The target was a uracil-DNA glycosylase from Anaerolineaceae, or possibly one domain of it. Its site was a stretch of helical surface bordered by loops, and the starting design was an 84-residue minibinder. All structures and binding outcomes described here were predicted by computation, and none was measured in an assay.

Target sequence: MLIAEAMPENEAEYFYSSQDSLYVLNTISAFQQAGSPVHSIAEITNLGVYLTVAVKEPRPGVSMPRELIEKHVPALEAEIAQFPNLKVILLMGDVAIKALNLIARRRTGKACIPAGSTYKMRDQEFFFEGIRVFPSYLQTGKNFLIEKAKQRMVADDLQRAFDWVKQGKQ

Starting binder sequence: NALKKLLKRATPEQRKVLEKIDKEFYEKLMEAKDDKEFYRVVREEVRKGRKELKEAGFKMDSQNYPLLVQLFTEIIAEAAEAKQ

The binder faced the target with helices 3 and 4. Each round mutated the template, meaning the best design so far, and was compared with it.

## Round 1: Arg50→Ile

Binder Arg50, in helix 3, only grazed target Gln82 and Phe83. Carrying Arg50→Ile, the binder was predicted to bind far worse, and the template was kept. No reliable bound arrangement emerged. Arginine's reach or polar tip may have mattered, although its faint contacts did not explain so large a loss.

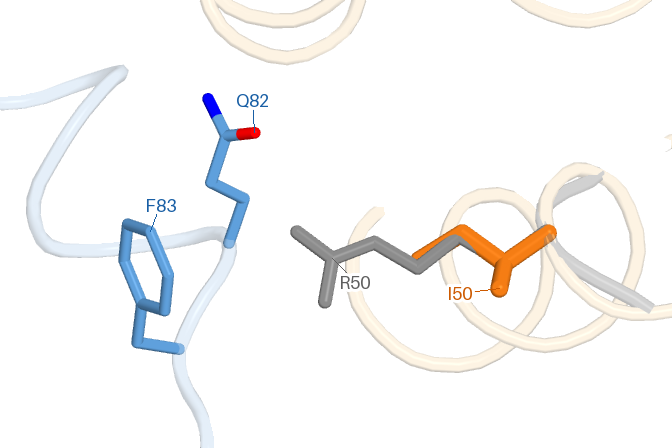
Arg50→Ile near target Gln82 and Phe83, with the variant laid onto the template's pose; close-ups show the old side chain in gray, the new in orange and target residues in blue. Only one of the repeated predictions is pictured each time, with dashes for its possible hydrogen bonds; a bond that most other predictions lack is treated as absent in the text.

## Round 2: Gln84→Tyr

Gln84, the binder's last residue, lay in a loop without steady target contact. The computed reading on Gln84→Tyr was probably no real difference in affinity, so the template stood. The tyrosine just brushed target Arg106, likely too lightly to benefit from its aromatic ring.

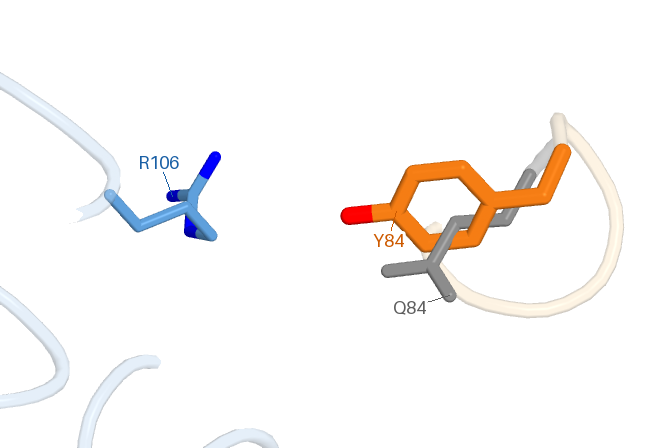
Gln84→Tyr with target Arg106.

## Round 3: Pro66→Met

Binder Pro66, in helix 4, rested against target Tyr16. Pro66→Met was predicted to be affinity-enhancing and became the template. Methionine kept the Tyr16 contact, and binder Ile76 now met target Gln82. A long, flexible, nonpolar side chain plausibly fitted the aromatic ring better than the compact proline had.

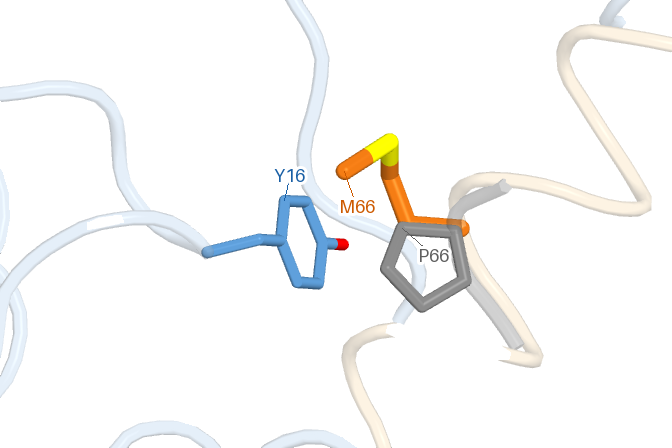
Pro66→Met with target Tyr16.

## Round 4: Thr73→Lys

Binder Thr73, in helix 4, sat against target Ala75, Ala78 and Glu79 and hydrogen-bonded to Gln82. With Thr73→Lys in place, predicted binding fell sharply, and the mutation was dropped. The binder adopted a different pose, with the lysine touching target Leu145 and hydrogen-bonding to Gln151. The original niche was probably too tight for a long side chain, despite the nearby negative charge.

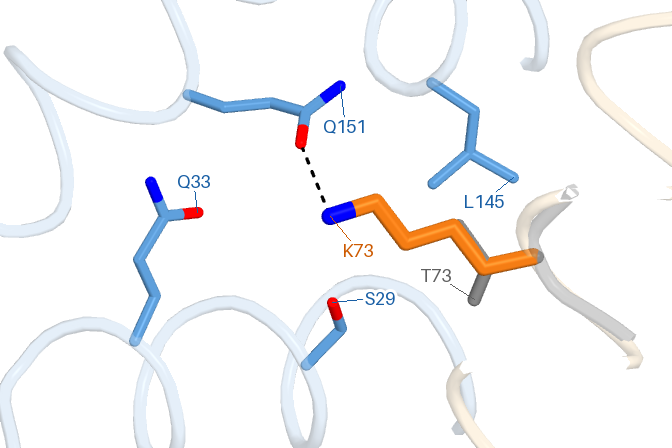
Thr73→Lys with target Ser29, Gln33, Leu145 and Gln151, the old binder laid onto the new pose.

## Round 5: Tyr39→Trp

Binder Tyr39, in helix 3, lay against target Ala81 and hydrogen-bonded to Arg107. Carrying Tyr39→Trp, the binder was predicted to bind better, and this variant became the template. Tryptophan gave up the Arg107 bond but covered target Glu77 as well as Ala81. Binder Arg50 gained a hydrogen bond to the backbone of target Gln82, while binder Arg43 eased away from target Pro84. The broader ring likely offered enough packing to outweigh the lost hydroxyl.

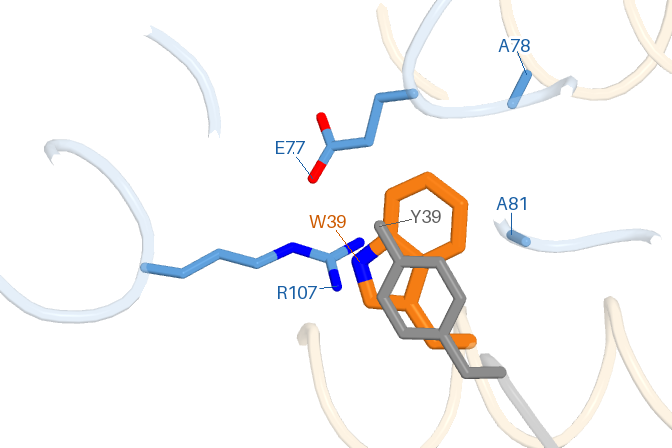
Tyr39→Trp with target Glu77, Ala78, Ala81 and Arg107.

## Round 6: Asp35→Val

Binder Asp35, in helix 3, had no consistent contact with the target. The prediction for Asp35→Val was probably unchanged affinity, and the template was retained. Valine also stayed clear of the target, which likely explained why removing the charge mattered little. Elsewhere, binder Ser62 picked up target Tyr16.

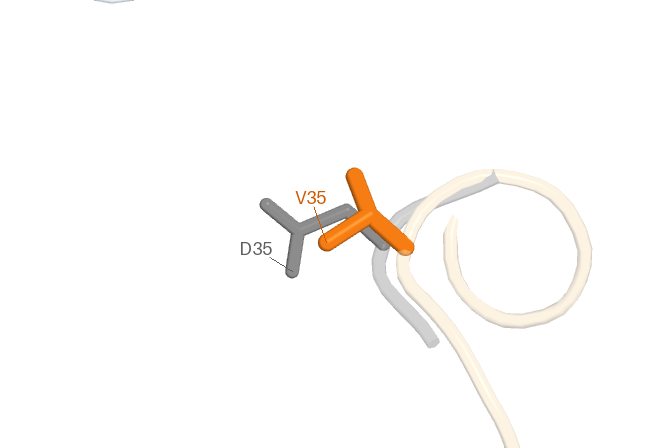
Asp35→Val, with no target residue close enough to be drawn.

## Round 7: Arg50→Ile

In the current template, binder Arg50 hydrogen-bonded to the backbone of target Gln82. Arg50→Ile was predicted to be strongly affinity-reducing and was discarded. As in round 1, the binder could not be placed with confidence. Isoleucine's short hydrocarbon side chain could not make that bond, but the earlier loss had occurred without it, suggesting a broader role for arginine.

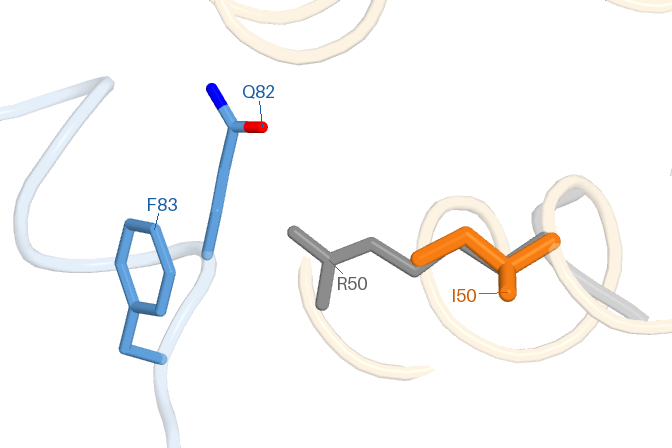
Arg50→Ile near target Gln82 and Phe83, with the variant laid onto the template's pose.

## Round 8: Val69→Leu

Binder Val69, in helix 4, nestled against target Tyr50 and Phe83 and shared a backbone hydrogen bond with Gln82. With Val69→Leu in place, modelled binding dropped steeply, so valine stayed. Leucine preserved these contacts, but binder Ser62, Tyr65 and Thr73 lost target Thr45, Phe83 and Glu79, respectively. Binder Met66 gained target Tyr50, and binder Ala77 gained target Pro74 and Ala75. The extra bulk may have shifted the helix into a poorer fit.

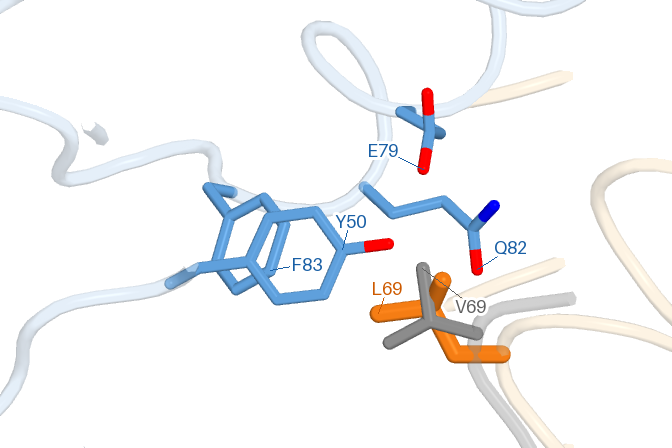
Val69→Leu with target Tyr50, Glu79, Gln82 and Phe83.

## Round 9: Trp39→Asn and Met66→Leu

Binder Trp39 covered target Glu77 and Ala81, and binder Met66 touched target Tyr16. Carrying Trp39→Asn and Met66→Leu, the binder was expected to bind far worse than the template, and neither was kept. Leucine still touched Tyr16, but asparagine made no steady target contact. Neighboring contacts rearranged, and binder Arg50 lost its bond to target Gln82. The missing ring was a plausible cause, though the two effects could not be separated.

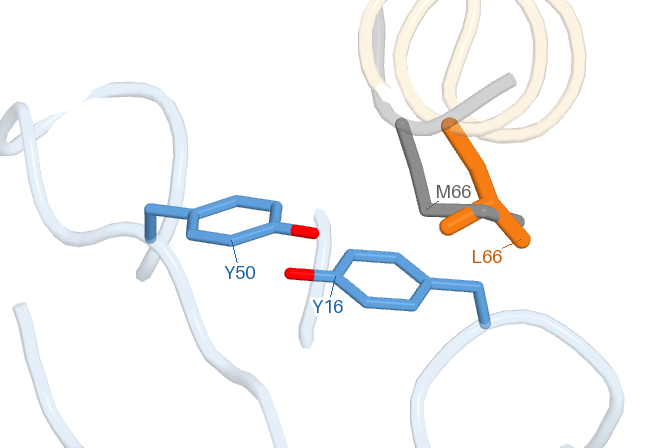
Met66→Leu with target Tyr16 and Tyr50.

## Round 10: Asp35→Val and Trp39→Asn

Binder Asp35 stood apart from the target, whereas Trp39 lay on target Glu77 and Ala81. The computed reading on Asp35→Val with Trp39→Asn was a probable loss in affinity, leaving the template unchanged. Neither new residue engaged the target steadily, and the bond from binder Arg50 again disappeared. Since Asp35→Val alone had been neutral, replacing the large ring with a small amide was the likelier cause.

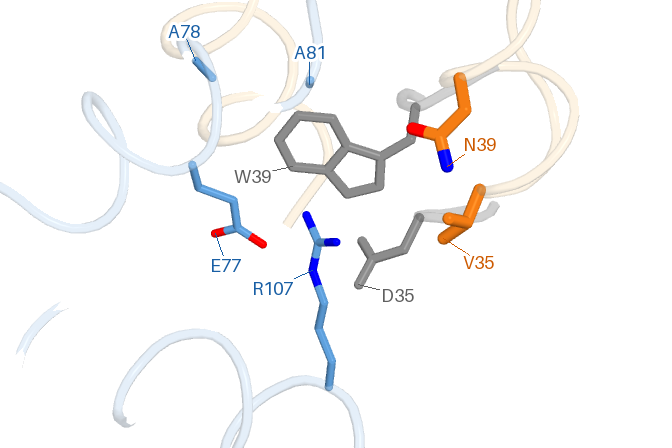
Trp39→Asn and Asp35→Val with target Glu77, Ala78, Ala81 and Arg107.

## Round 11: Val69→Gln

Binder Val69 retained its packing against target Tyr50 and Phe83 and its backbone bond with Gln82. Val69→Gln was computed to reduce affinity severely and was set aside. No dependable docked structure was obtained. Glutamine is polar and, like leucine, longer than valine, so both results suggested that this aromatic patch suited a compact nonpolar residue.

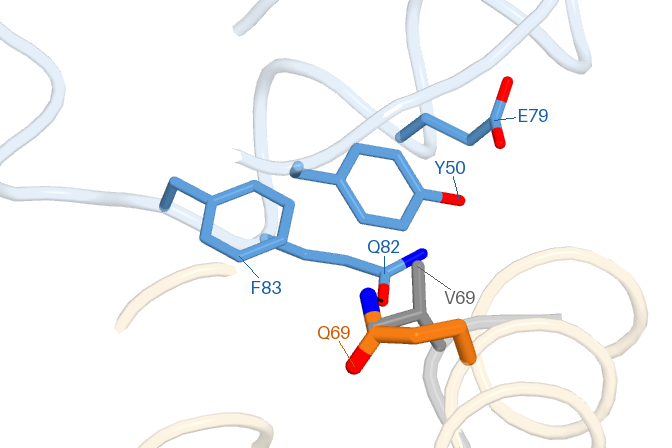
Val69→Gln with target Tyr50, Glu79, Gln82 and Phe83.

## Round 12: Thr73→Gln

Binder Thr73 contacted target Ala75, Ala78 and Glu79 while hydrogen-bonding to Gln82. With Thr73→Gln in place, predicted binding fell a long way, and threonine was retained. The binder's position on the target was uncertain. Glutamine can hydrogen-bond and is uncharged, so length, which it shared with lysine, seemed the likelier obstacle.

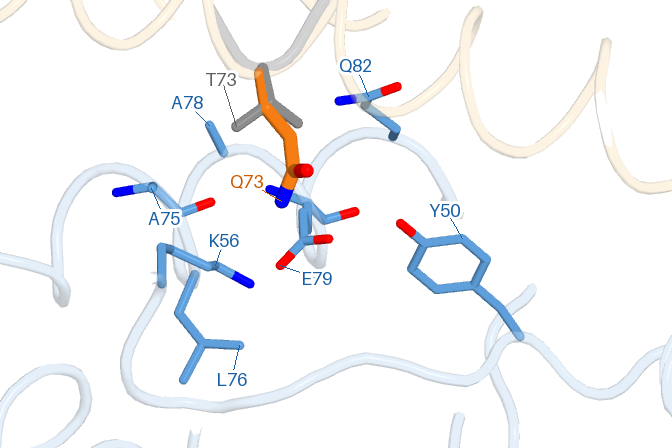
Thr73→Gln near target Tyr50, Lys56, Ala75, Leu76, Ala78, Glu79 and Gln82, with the variant laid onto the template's pose.

## Round 13: Met66→Ser

Binder Met66 leaned on target Tyr16. Carrying Met66→Ser, the binder was predicted to bind worse, and the template remained. Serine still reached Tyr16, but binder Ile76 lost target Gln82. A small polar side chain probably covered the ring less well, suggesting that methionine contributed more than the removal of proline.

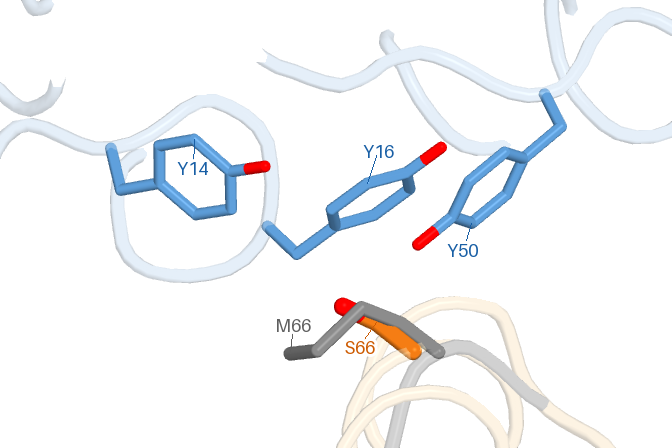
Met66→Ser with target Tyr14, Tyr16 and Tyr50.

## Round 14: Arg43→Glu

Binder Arg43, in helix 3, only skimmed target Ala81 and Pro84. The modelled result for Arg43→Glu was probably no real change in affinity, and it was not adopted. Glutamate settled against Pro84, and binder Ser62 met target Tyr16. With uncharged target residues as neighbors, this position appeared indifferent to charge reversal.

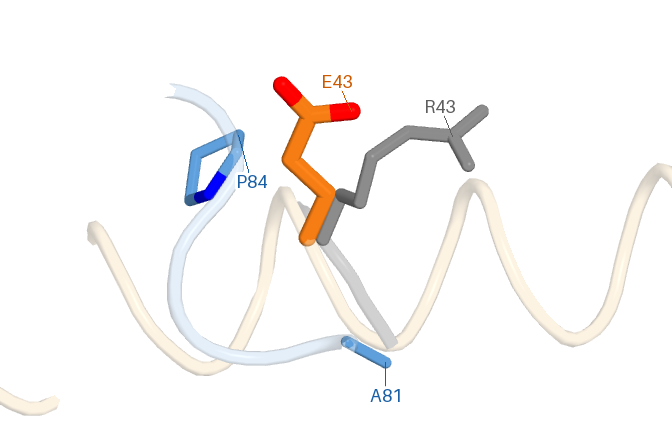
Arg43→Glu with target Ala81 and Pro84.

## Round 15: Phe38→Leu and Met66→Leu

Binder Phe38, in helix 3, made no lasting target contact, while Met66 touched target Tyr16. Together, Phe38→Leu and Met66→Leu were predicted to be strongly affinity-reducing, and both were dropped. Leu38 stayed off the target, and Leu66 contacted target Tyr16 and Tyr50. Among other shifts, binder Thr73 lost target Ala78 and binder Ile76 lost target Gln82. Branching at position 66 or altered internal packing at 38 could have been responsible, as neither mutation was tried alone.

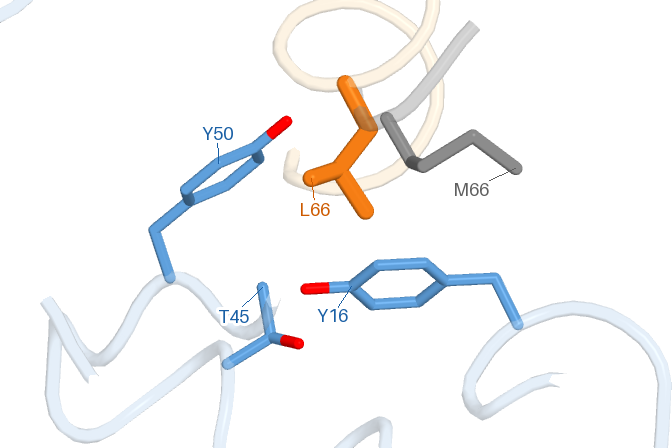
Met66→Leu with target Tyr16, Thr45 and Tyr50.

## Round 16: Asp35→Val and Ala77→Ile

Neither binder Asp35 nor Ala77, in helix 4, steadily touched the target. With Asp35→Val and Ala77→Ile in place, predicted binding rose, and both were carried forward. Val35 remained out of contact, but Ile77 packed against target Pro74 and Ala75. Binder Ser62 and Tyr65 gained target Tyr16 and Tyr50, respectively, while binder Thr73 and Ile76 lost target Glu79 and Gln82. Given the neutral result for Asp35→Val alone, isoleucine's reach onto a nonpolar patch was the likelier source of the gain, though it was not tested separately.

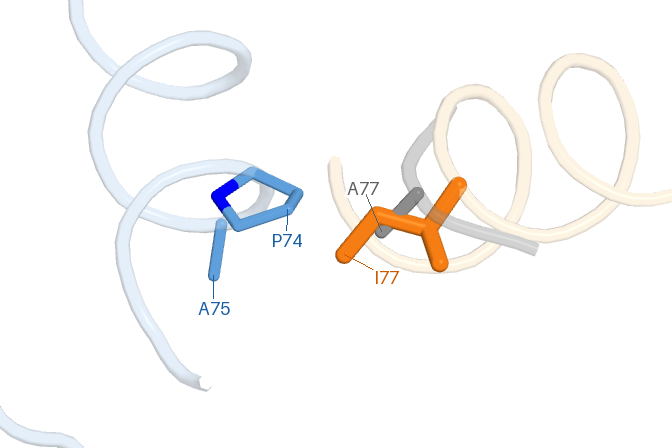
Ala77→Ile with target Pro74 and Ala75.

## The final design

The best design combined Asp35→Val, Tyr39→Trp, Pro66→Met and Ala77→Ile. It was predicted to bind far better than the starting design, with a confidently modelled interface.

Final binder sequence: NALKKLLKRATPEQRKVLEKIDKEFYEKLMEAKDVKEFWRVVREEVRKGRKELKEAGFKMDSQNYMLLVQLFTEIIIEAAEAKQ

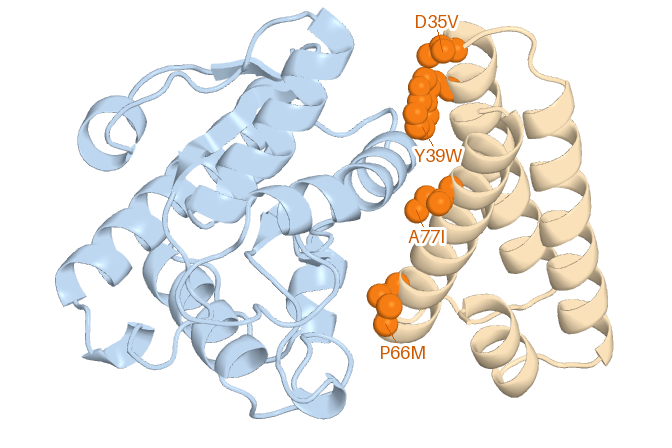
The final complex, with the target in pale blue, the binder in pale orange and side chains that differ from the start as orange spheres.

## What the predictions favored

The interface centered on target Gln82, which hydrogen-bonded with binder Arg50, Val69 and Thr73 and was flanked by binder Val46 and Phe72. Here the predictions favored the original residues: a long, polar arginine at 50, a compact nonpolar valine at 69 and a short, hydroxyl-bearing threonine at 73.

Around this center, they favored more nonpolar coverage: a broad tryptophan at binder position 39 over target Glu77 and Ala81, a flexible methionine at 66 against target Tyr16 and Tyr50, and probably isoleucine at 77 against target Pro74 and Ala75. The substitutions tried at binder positions 35, 43 and 84 made little difference on their own.

The predictions argued against longer side chains at binder positions 69 and 73, isoleucine at 50, and small polar residues at 66 and probably 39. Leucine at 66 was also suspect, although it appeared only alongside other mutations.